User: An aspartate on a helix of my target, a Desulfovibrio tetratricopeptide repeat protein, meets both CDR1 and CDR3 of my nanobody.

Target: MASDGDDGRPAVAPGPSASRLPPELAARLEALEAAVRTTPDSAGDWAELGNLLFDAGRVRESIHAYERSLALAPGNADVLTDLGIMYREDKAPQKAVECFRKALAADPRHENALFNVGVVLYTDLGRRDEAVAAWRRLLGVNPHARAPDGRAVAEMVRRLEEPLRRQ

Starting nanobody: DVQLVESGGGLVQAGGSLGLSCAASGTYRIFFGMGWYRQAPGKQREMVATSYSGMITDYADSAKGRFTISRDNAKNTVYLQMNSLKPEDTAVYYCNYNVLGYNSRTESYWGQGTQVTVSS

Co-folded model of the target and the binder:
């Protein structure tokens, strides 16, 4: 039996299989790829390339670009945080935590790093108490912090800590 | 451009079950969150169930124990299994997908909705 069901429908596969990029993003990626080949000593250009590759779902290429940026200009907390997210997507949660911790060494009030280190600790590494501690520090920086889906971080922490307090 | 295709709604008797599905297409982005919301006539849209990238699944109190959200990442599809349905579950059900970009930029996408009607 010949397989069917793909005869002309768009082969859109969110996740690892990339779909067609918007023309503006594709053009910007091409320009930045050329710029870093010609002038490879710009930390800013490598970071921007990493950002576009992040948005394009090209995880390992984004990691490479961010690492080149950080080799030229260490301590950029925004780049470290997004690199950590890309390491998580690449199934390297321990490297992700290392990146978030470096981001927090550079900027102890970095909200995205605090949120994301908690996610990886809790979800990928099973380290619940450390995750709650990271989110409590986030609430100390911003009591109104929200997860990207709109959930209040305060509510997330409260629900997770109720059993611990009652022990 | 993300296109969401919802299916599985319809009419069911109280105590019955329905399965909803929502497939995302037309995207090159990595999704971090998927969820189901509903809106009954004259009411605001409310969360039913969400699954945020590896986080614990969250349910509205009215859905706990009866509804189950699940994901098939290979198909970029989110499901809502609804059991023990009650007339008060009657609503338009919307799927929601969230994409995380660099610097924690977020984009949220919504389906057009599918009607679920639970009769007694």
């Amino acid at each position: 039996m010949a397989s069917d069901g793909d005869d002309g429908r768009p082969a859109v596969a969110p996740g690892p299989s990339a779909s067609r990029l918007p023309p503006e993003l594709a053009a910007r990626l091409e320009a930045l790829e050329a710029a870093v080949r010609t002038t490879p000593d710009s930390a800013g250009d490598w970071a921007e390339l990493g950002n576009l590759l992040f948005d394009a779902g090209r995880v390992r290429e984004s990691i490479h670009a961010y690492e080149r940026s950080l080799a030229l200009a260490p301590g950029n907390a925004d780049v470290l945080t997004d690199l950590g997210i890309m390491y998580r997507e690449d199934k390297a949660p321990q490297k992700a935590v290392e990146c978030f911790r470096k981001a927090l060494a550079a900027d102890p009030r970095h909200e995205n790093a605090l949120f994301n280190v908690g996610v990886v600790l809790y979800t990928d590494l099973g380290r619940r108490d450390e995750a709650v501690a990271a989110w409590r520090r986030l609430l100390g920086v911003n009591p109104h912090a929200r997860a990207p889906d709109g959930r209040a971080v305060a509510e997330m922490v409260r629900r997770l800590e109720e059993p611990l307090r009652r022990q | 451009d993300v296109q969401l295709v919802e299916s599985g709604g319809g009419l069911v008797q109280a105590g019955g079950s329905l399965g909803l599905s929502c497939a995302a297409s037309g995207t090159y982005r990595i999704f971090f969150g998927m969820g189901w919301y509903r809106q009954a006539p004259g009411k605001q849209r409310e969360m039913v169930a969400t699954s945020y990238s590896g986080m614990i699944t969250d349910y509205a109190d009215s859905a706990k124990g009866r509804f189950t959200i699940s994901r098939d990442n290979a198909k970029n599809t989110v499901y809502l299994q609804m059991n023990s349905l009650k007339p008060e579950d009657t609503a338009v059900y919307y799927c929601n997908y969230n994409v995380l970009g660099y610097n924690s930029r977020t984009e949220s996408y919504w389906g057009q909705g599918t009607q679920v009607t639970v009769s007694s």

Reply: Every structure and outcome here is computed, with no experimental confirmation. Numbering is sequential along each chain, not an antibody scheme. All substitutions are in the binder, and each mutant is built from and compared with the reference, the best design so far.

User: Leu100 in CDR3 rests against target Ile85. Does the Leu100 to Val mutant bind less well?

Reply: Yes, less well, by prediction. Valine meets target Pro148 instead, the binder shifts, and CDR2 loses target Arg88, Phe115 and Tyr122. Leucine's reach may help seat the binder.

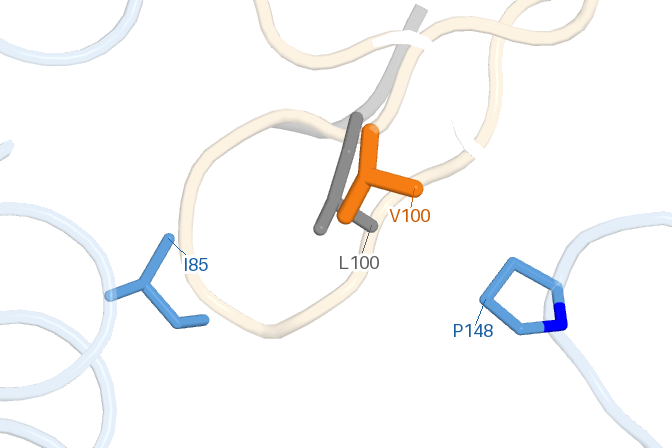
Leu100 to Val, with the old side chain gray, the new one orange, and target Ile85 and Pro148 blue. Each close-up shows one of several predicted models, with close polar atoms joined by dashes; the text goes by what most predictions agree on, which may be fewer bonds.

User: Arg29 in CDR1 hydrogen-bonds to target Asp55's backbone; Asp58 in CDR2 touches target Arg151 and salt-bridges Arg159. Would ordering Arg29 to Asn with Asp58 to Glu give me a better binder?

Reply: No, a worse one is predicted. Glu58 keeps the salt bridge, while Asn29 has no stable contact. Asparagine may be too short, though neither substitution is isolated.

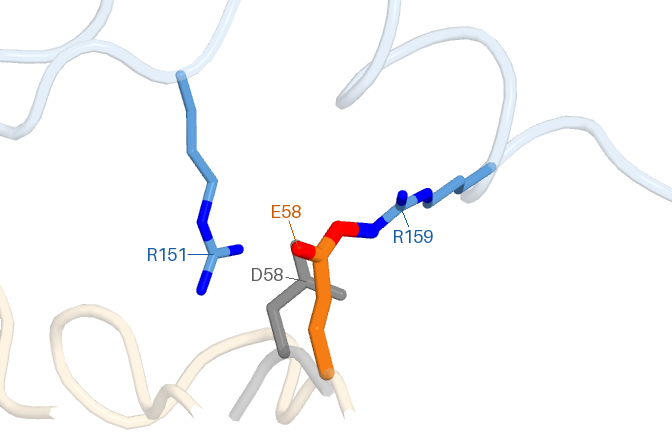
Asp58 to Glu, with target Arg151 and Arg159.

User: Thr106 in CDR3 touches target Pro148. Characterise Thr106 to Phe together with Asp58 to Val.

Reply: Strongly unfavourable: predicted binding suffers greatly. No reliable pose emerges, so lost charge and added bulk are only possible causes.

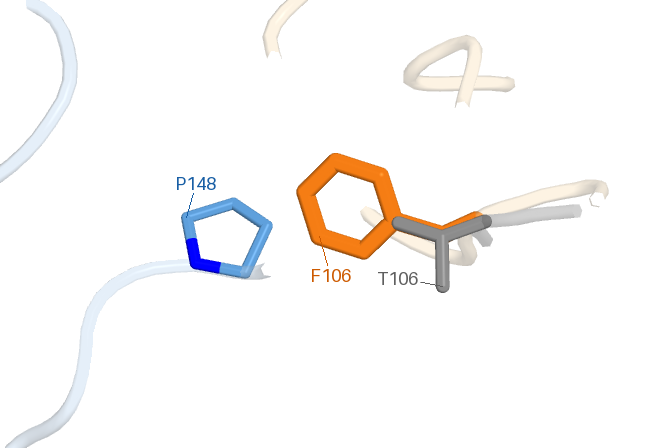
Thr106 to Phe, with target Pro148.

User: Arg105 in CDR3 salt-bridges target Asp55. Does Arg105 to Val weaken binding?

Reply: Yes, modelled binding is weaker. Valine finds no lasting partner and the binder moves, suggesting that the charge pair helps position CDR3.

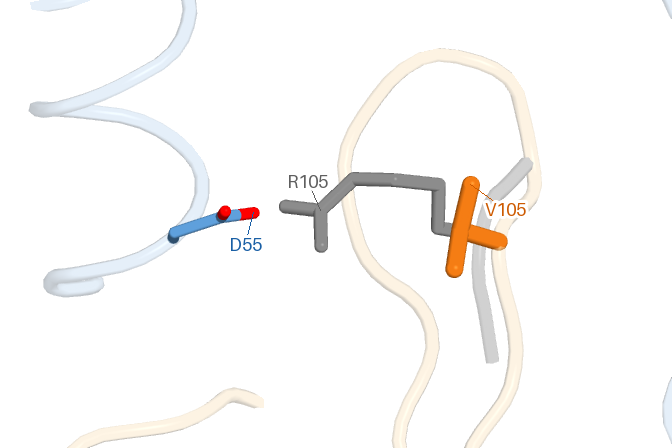
Arg105 to Val, with target Asp55.

User: Ile30 in CDR1 lies against target Glu89. Would Ile30 to Val with Asp58 to Glu be an improvement?

Reply: No, expect a worse binder. The pose changes, yet both residues keep their partners, so the contacts leave the decline unexplained.

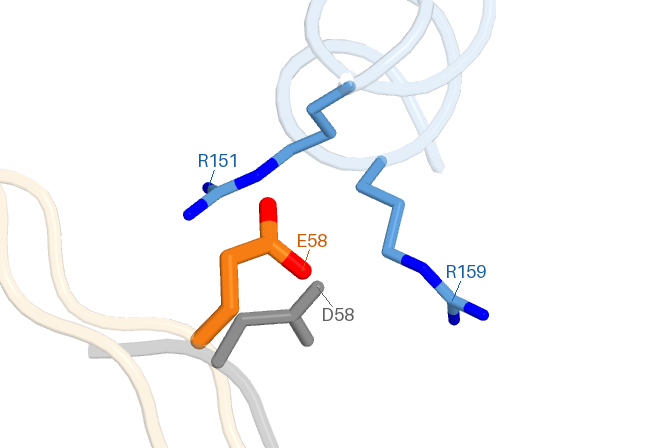
Asp58 to Glu, beside target Arg151 and Arg159.

User: Characterise Asp58 to Glu with Arg105 to Ala, at the salt bridges to target Arg159 and Asp55.

Reply: Very unfavourable: computed binding falls sharply, with no dependable placement. Alanine cannot pair with an acid, and the longer glutamate may compound that loss.

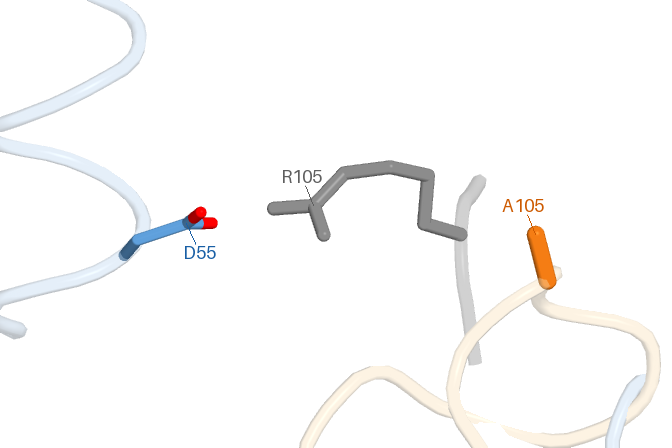
Arg105 to Ala, overlaid on the reference pose, with target Asp55.

User: In CDR1, Tyr28 contacts target Leu21, Pro22, Leu25, Asp55 and Ala56, and Phe32 contacts target Pro148. Does Tyr28 to Ile with Phe32 to Asn bind less well?

Reply: No, about as well in the prediction, and the reference stays. Both new residues only graze the target. The shifted binder may compensate, as Ile30 reaches target Phe54 and Thr50 hydrogen-bonds to target Arg151.

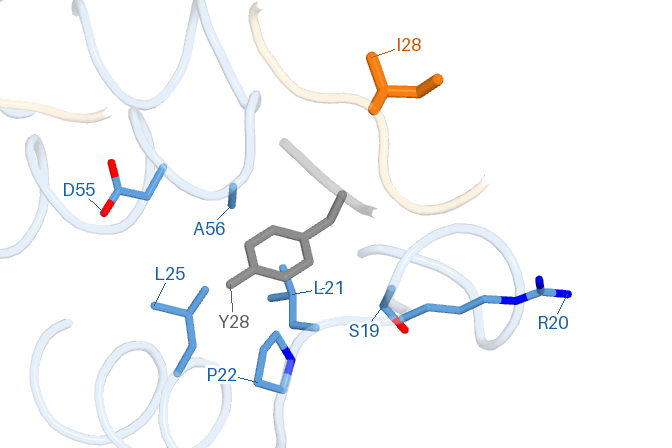
Tyr28 to Ile, with target Leu21, Pro22, Leu25, Asp55 and Ala56.

User: Phe31 in CDR1 has no consistent target contact. Would ordering Phe31 to Ile give me a better binder?

Reply: Yes, a better predicted binder, which becomes the reference. Ile31 also lacks a stable contact, but binder Ile30 and Leu100 gain target Phe54, and Phe32 gains target Asp149. The benefit is probably indirect, through how the loops settle.

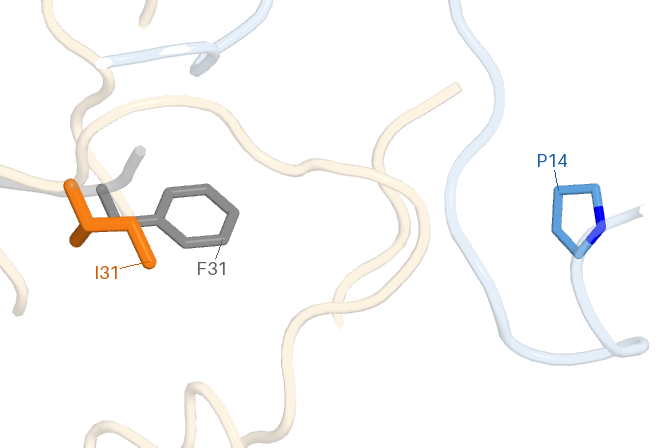
Phe31 to Ile, with target Pro14.

User: Leu100 now touches target Phe54; Tyr102 lies against target Asn51, Phe54 and Asp55, its backbone hydrogen-bonding to Asp55. Characterise Leu100 to Thr with Tyr102 to Leu.

Reply: Strongly unfavourable: expected binding is far poorer. The pose is uncertain, but both smaller side chains may cover target Phe54 inadequately.

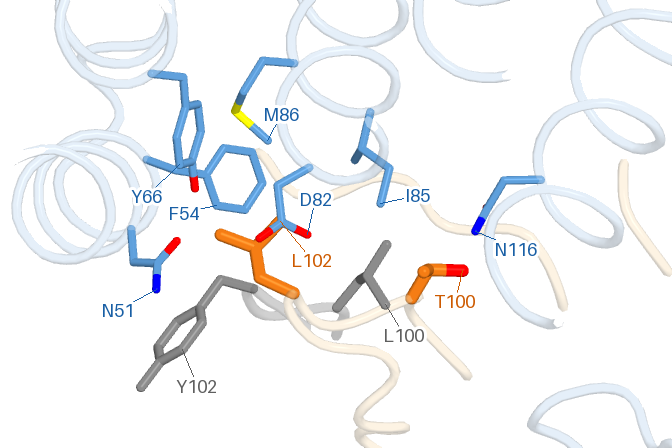
Leu100 to Thr and Tyr102 to Leu, with target Asn51, Phe54 and Ile85.

User: Phe32 touches target Pro148 and Asp149. Does Phe32 to Leu with Tyr102 to Ser bind less well?

Reply: Yes, less well, as modelled. Leu32 keeps only target Pro148, and binder Ile56 loses target Tyr122 and Trp135. Ser102 adds a hydrogen bond to target Asp55, apparently too little to offset removing both rings.

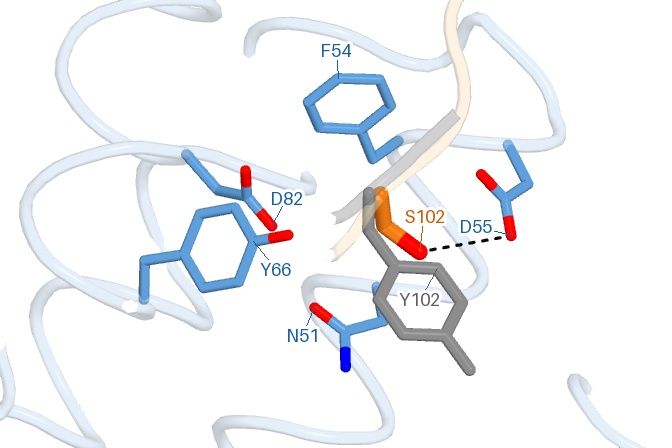
Tyr102 to Ser, with target Asn51, Phe54 and Asp55.

User: Asp58 still pairs with target Arg159. Would Asp58 to Asn give me a better binder?

Reply: No, an equivalent one is predicted, so Asp58 stays. Asn58 loses the salt bridge and touches target Arg151, while binder Tyr52 trades target Phe115 and Val119 for Asp149. The charge seems dispensable here.

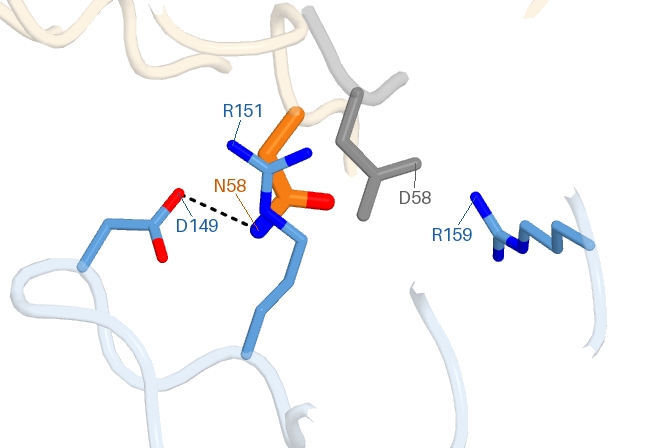
Asp58 to Asn, with target Asp149, Arg151 and Arg159.

User: Ser53 in CDR2 hydrogen-bonds to target Arg88; Gly101 in CDR3 brushes target Phe54 and Asp55. Characterise Ser53 to Gly with Gly101 to Ile.

Reply: Favourable: predicted binding improves, and both join the reference. Gly53 holds target Arg88 through its backbone, and Ile101 rests on target Asp55. Binder Phe32 gains target Phe115, while Tyr52 moves to target Arg151 and Met156. Backbone freedom and added packing could each contribute.

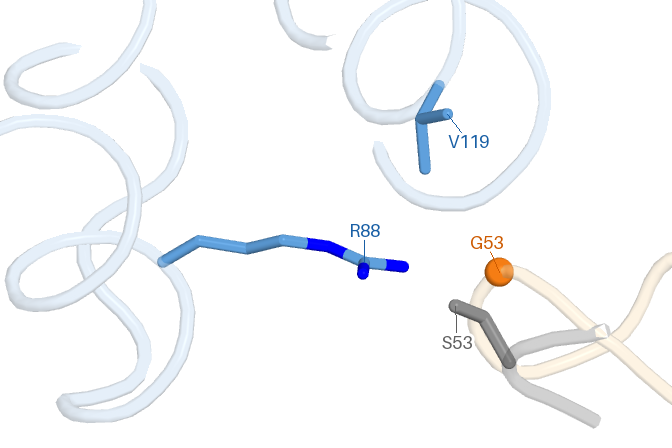
Ser53 to Gly, with target Arg88 and Val119.

User: Gly26 in CDR1 has no regular target partner. Does Gly26 to Arg weaken binding?

Reply: Yes, computed binding weakens. Arg26's backbone hydrogen-bonds to target Ser19, but binder Tyr59, Asn98 and Leu100 lose target Arg159, Asp149 and Pro148, respectively. Those losses plausibly outweigh the gain.

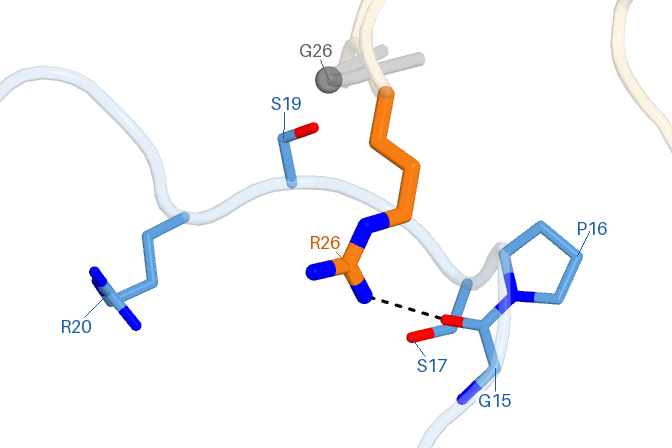
Gly26 to Arg, with target Ser17, Ser19 and Arg20.

User: Phe32 now sits against target Phe115, Pro148 and Asp149. Would ordering Phe32 to Ile improve on the reference?

Reply: No, a worse binder is expected. Ile32 merely skims target Arg88 and Glu89, and binder Tyr52 takes over the vacated patch as the pose shifts. A branched side chain probably fits there less well than a flat ring.

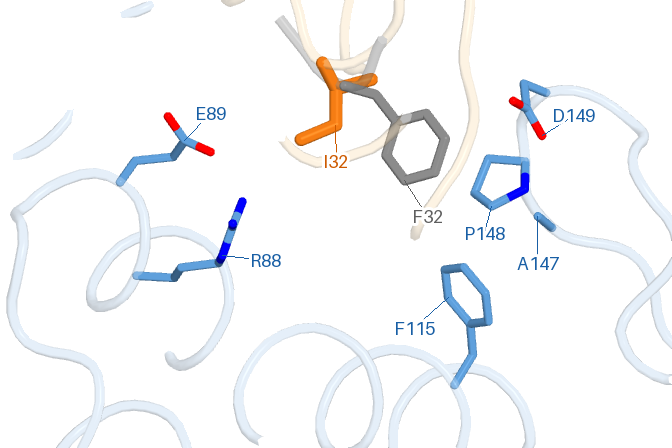
Phe32 to Ile, with target Arg88, Glu89, Phe115, Pro148 and Asp149.

User: Characterise Phe32 to Gly at that same patch, with Gly53 to Asn at the backbone bond to target Arg88.

Reply: Very unfavourable: modelled binding drops steeply. Gly32 and Asn53 hardly reach the target, the binder moves, and its Arg29 and Ile30 lose contacts. Losing the ring and restricting the CDR2 backbone may both matter.

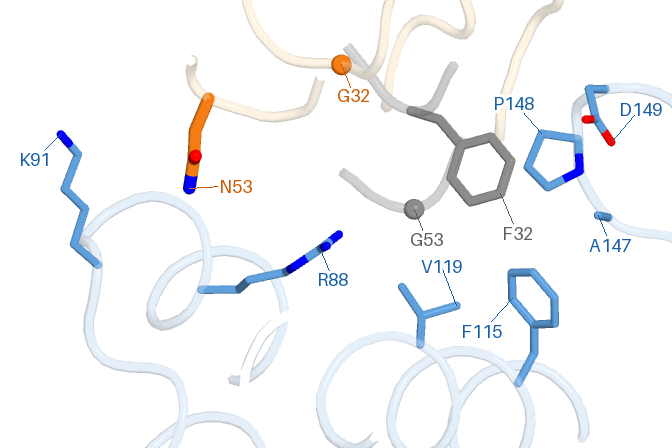
Phe32 to Gly and Gly53 to Asn, with target Arg88, Phe115 and Pro148.

User: Which design is best overall, and what does this target want?

Reply: The best carries Phe31 to Ile, Ser53 to Gly and Gly101 to Ile. It is predicted to bind far better than the start, with a confidently modelled interface.

Final nanobody: DVQLVESGGGLVQAGGSLGLSCAASGTYRIIFGMGWYRQAPGKQREMVATSYGGMITDYADSAKGRFTISRDNAKNTVYLQMNSLKPEDTAVYYCNYNVLIYNSRTESYWGQGTQVTVSS

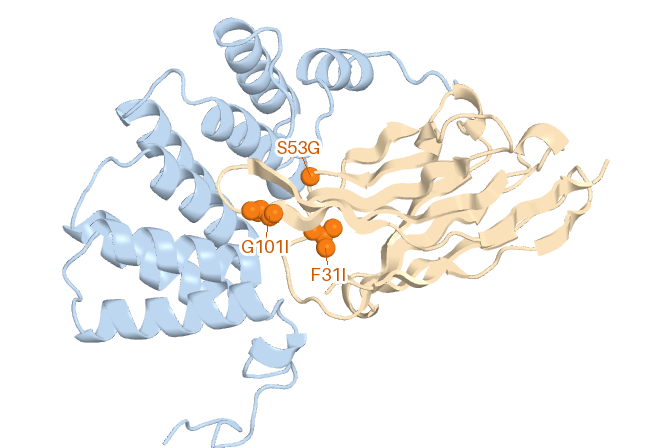
The final complex, with the target pale blue, the binder pale orange and the substituted side chains as orange spheres.

The predictions favour binder Phe32 against target Phe115 and the Pro148 loop, and large hydrophobic or aromatic side chains, Leu100, Ile101 and Tyr102, around target Phe54 and Asp55. They prefer isoleucine to phenylalanine at binder position 31, and support Gly53 and Ile101 as a pair.

Binder Arg29 bonds to target Asp55's backbone, Ile30 covers target Met86 and Glu89, and Asp58 pairs with target Arg151 and Arg159, although asparagine serves about as well there in an earlier reference. Arg105 is worth keeping on the evidence of the starting design, even though its salt bridge is absent from the final interface.

The predictions discourage shortening Leu100, placing arginine at position 26, and replacing Phe32, whose loss is tolerated only alongside Tyr28 to Ile. Every mutant with Glu58 also fares worse, though each carries another substitution.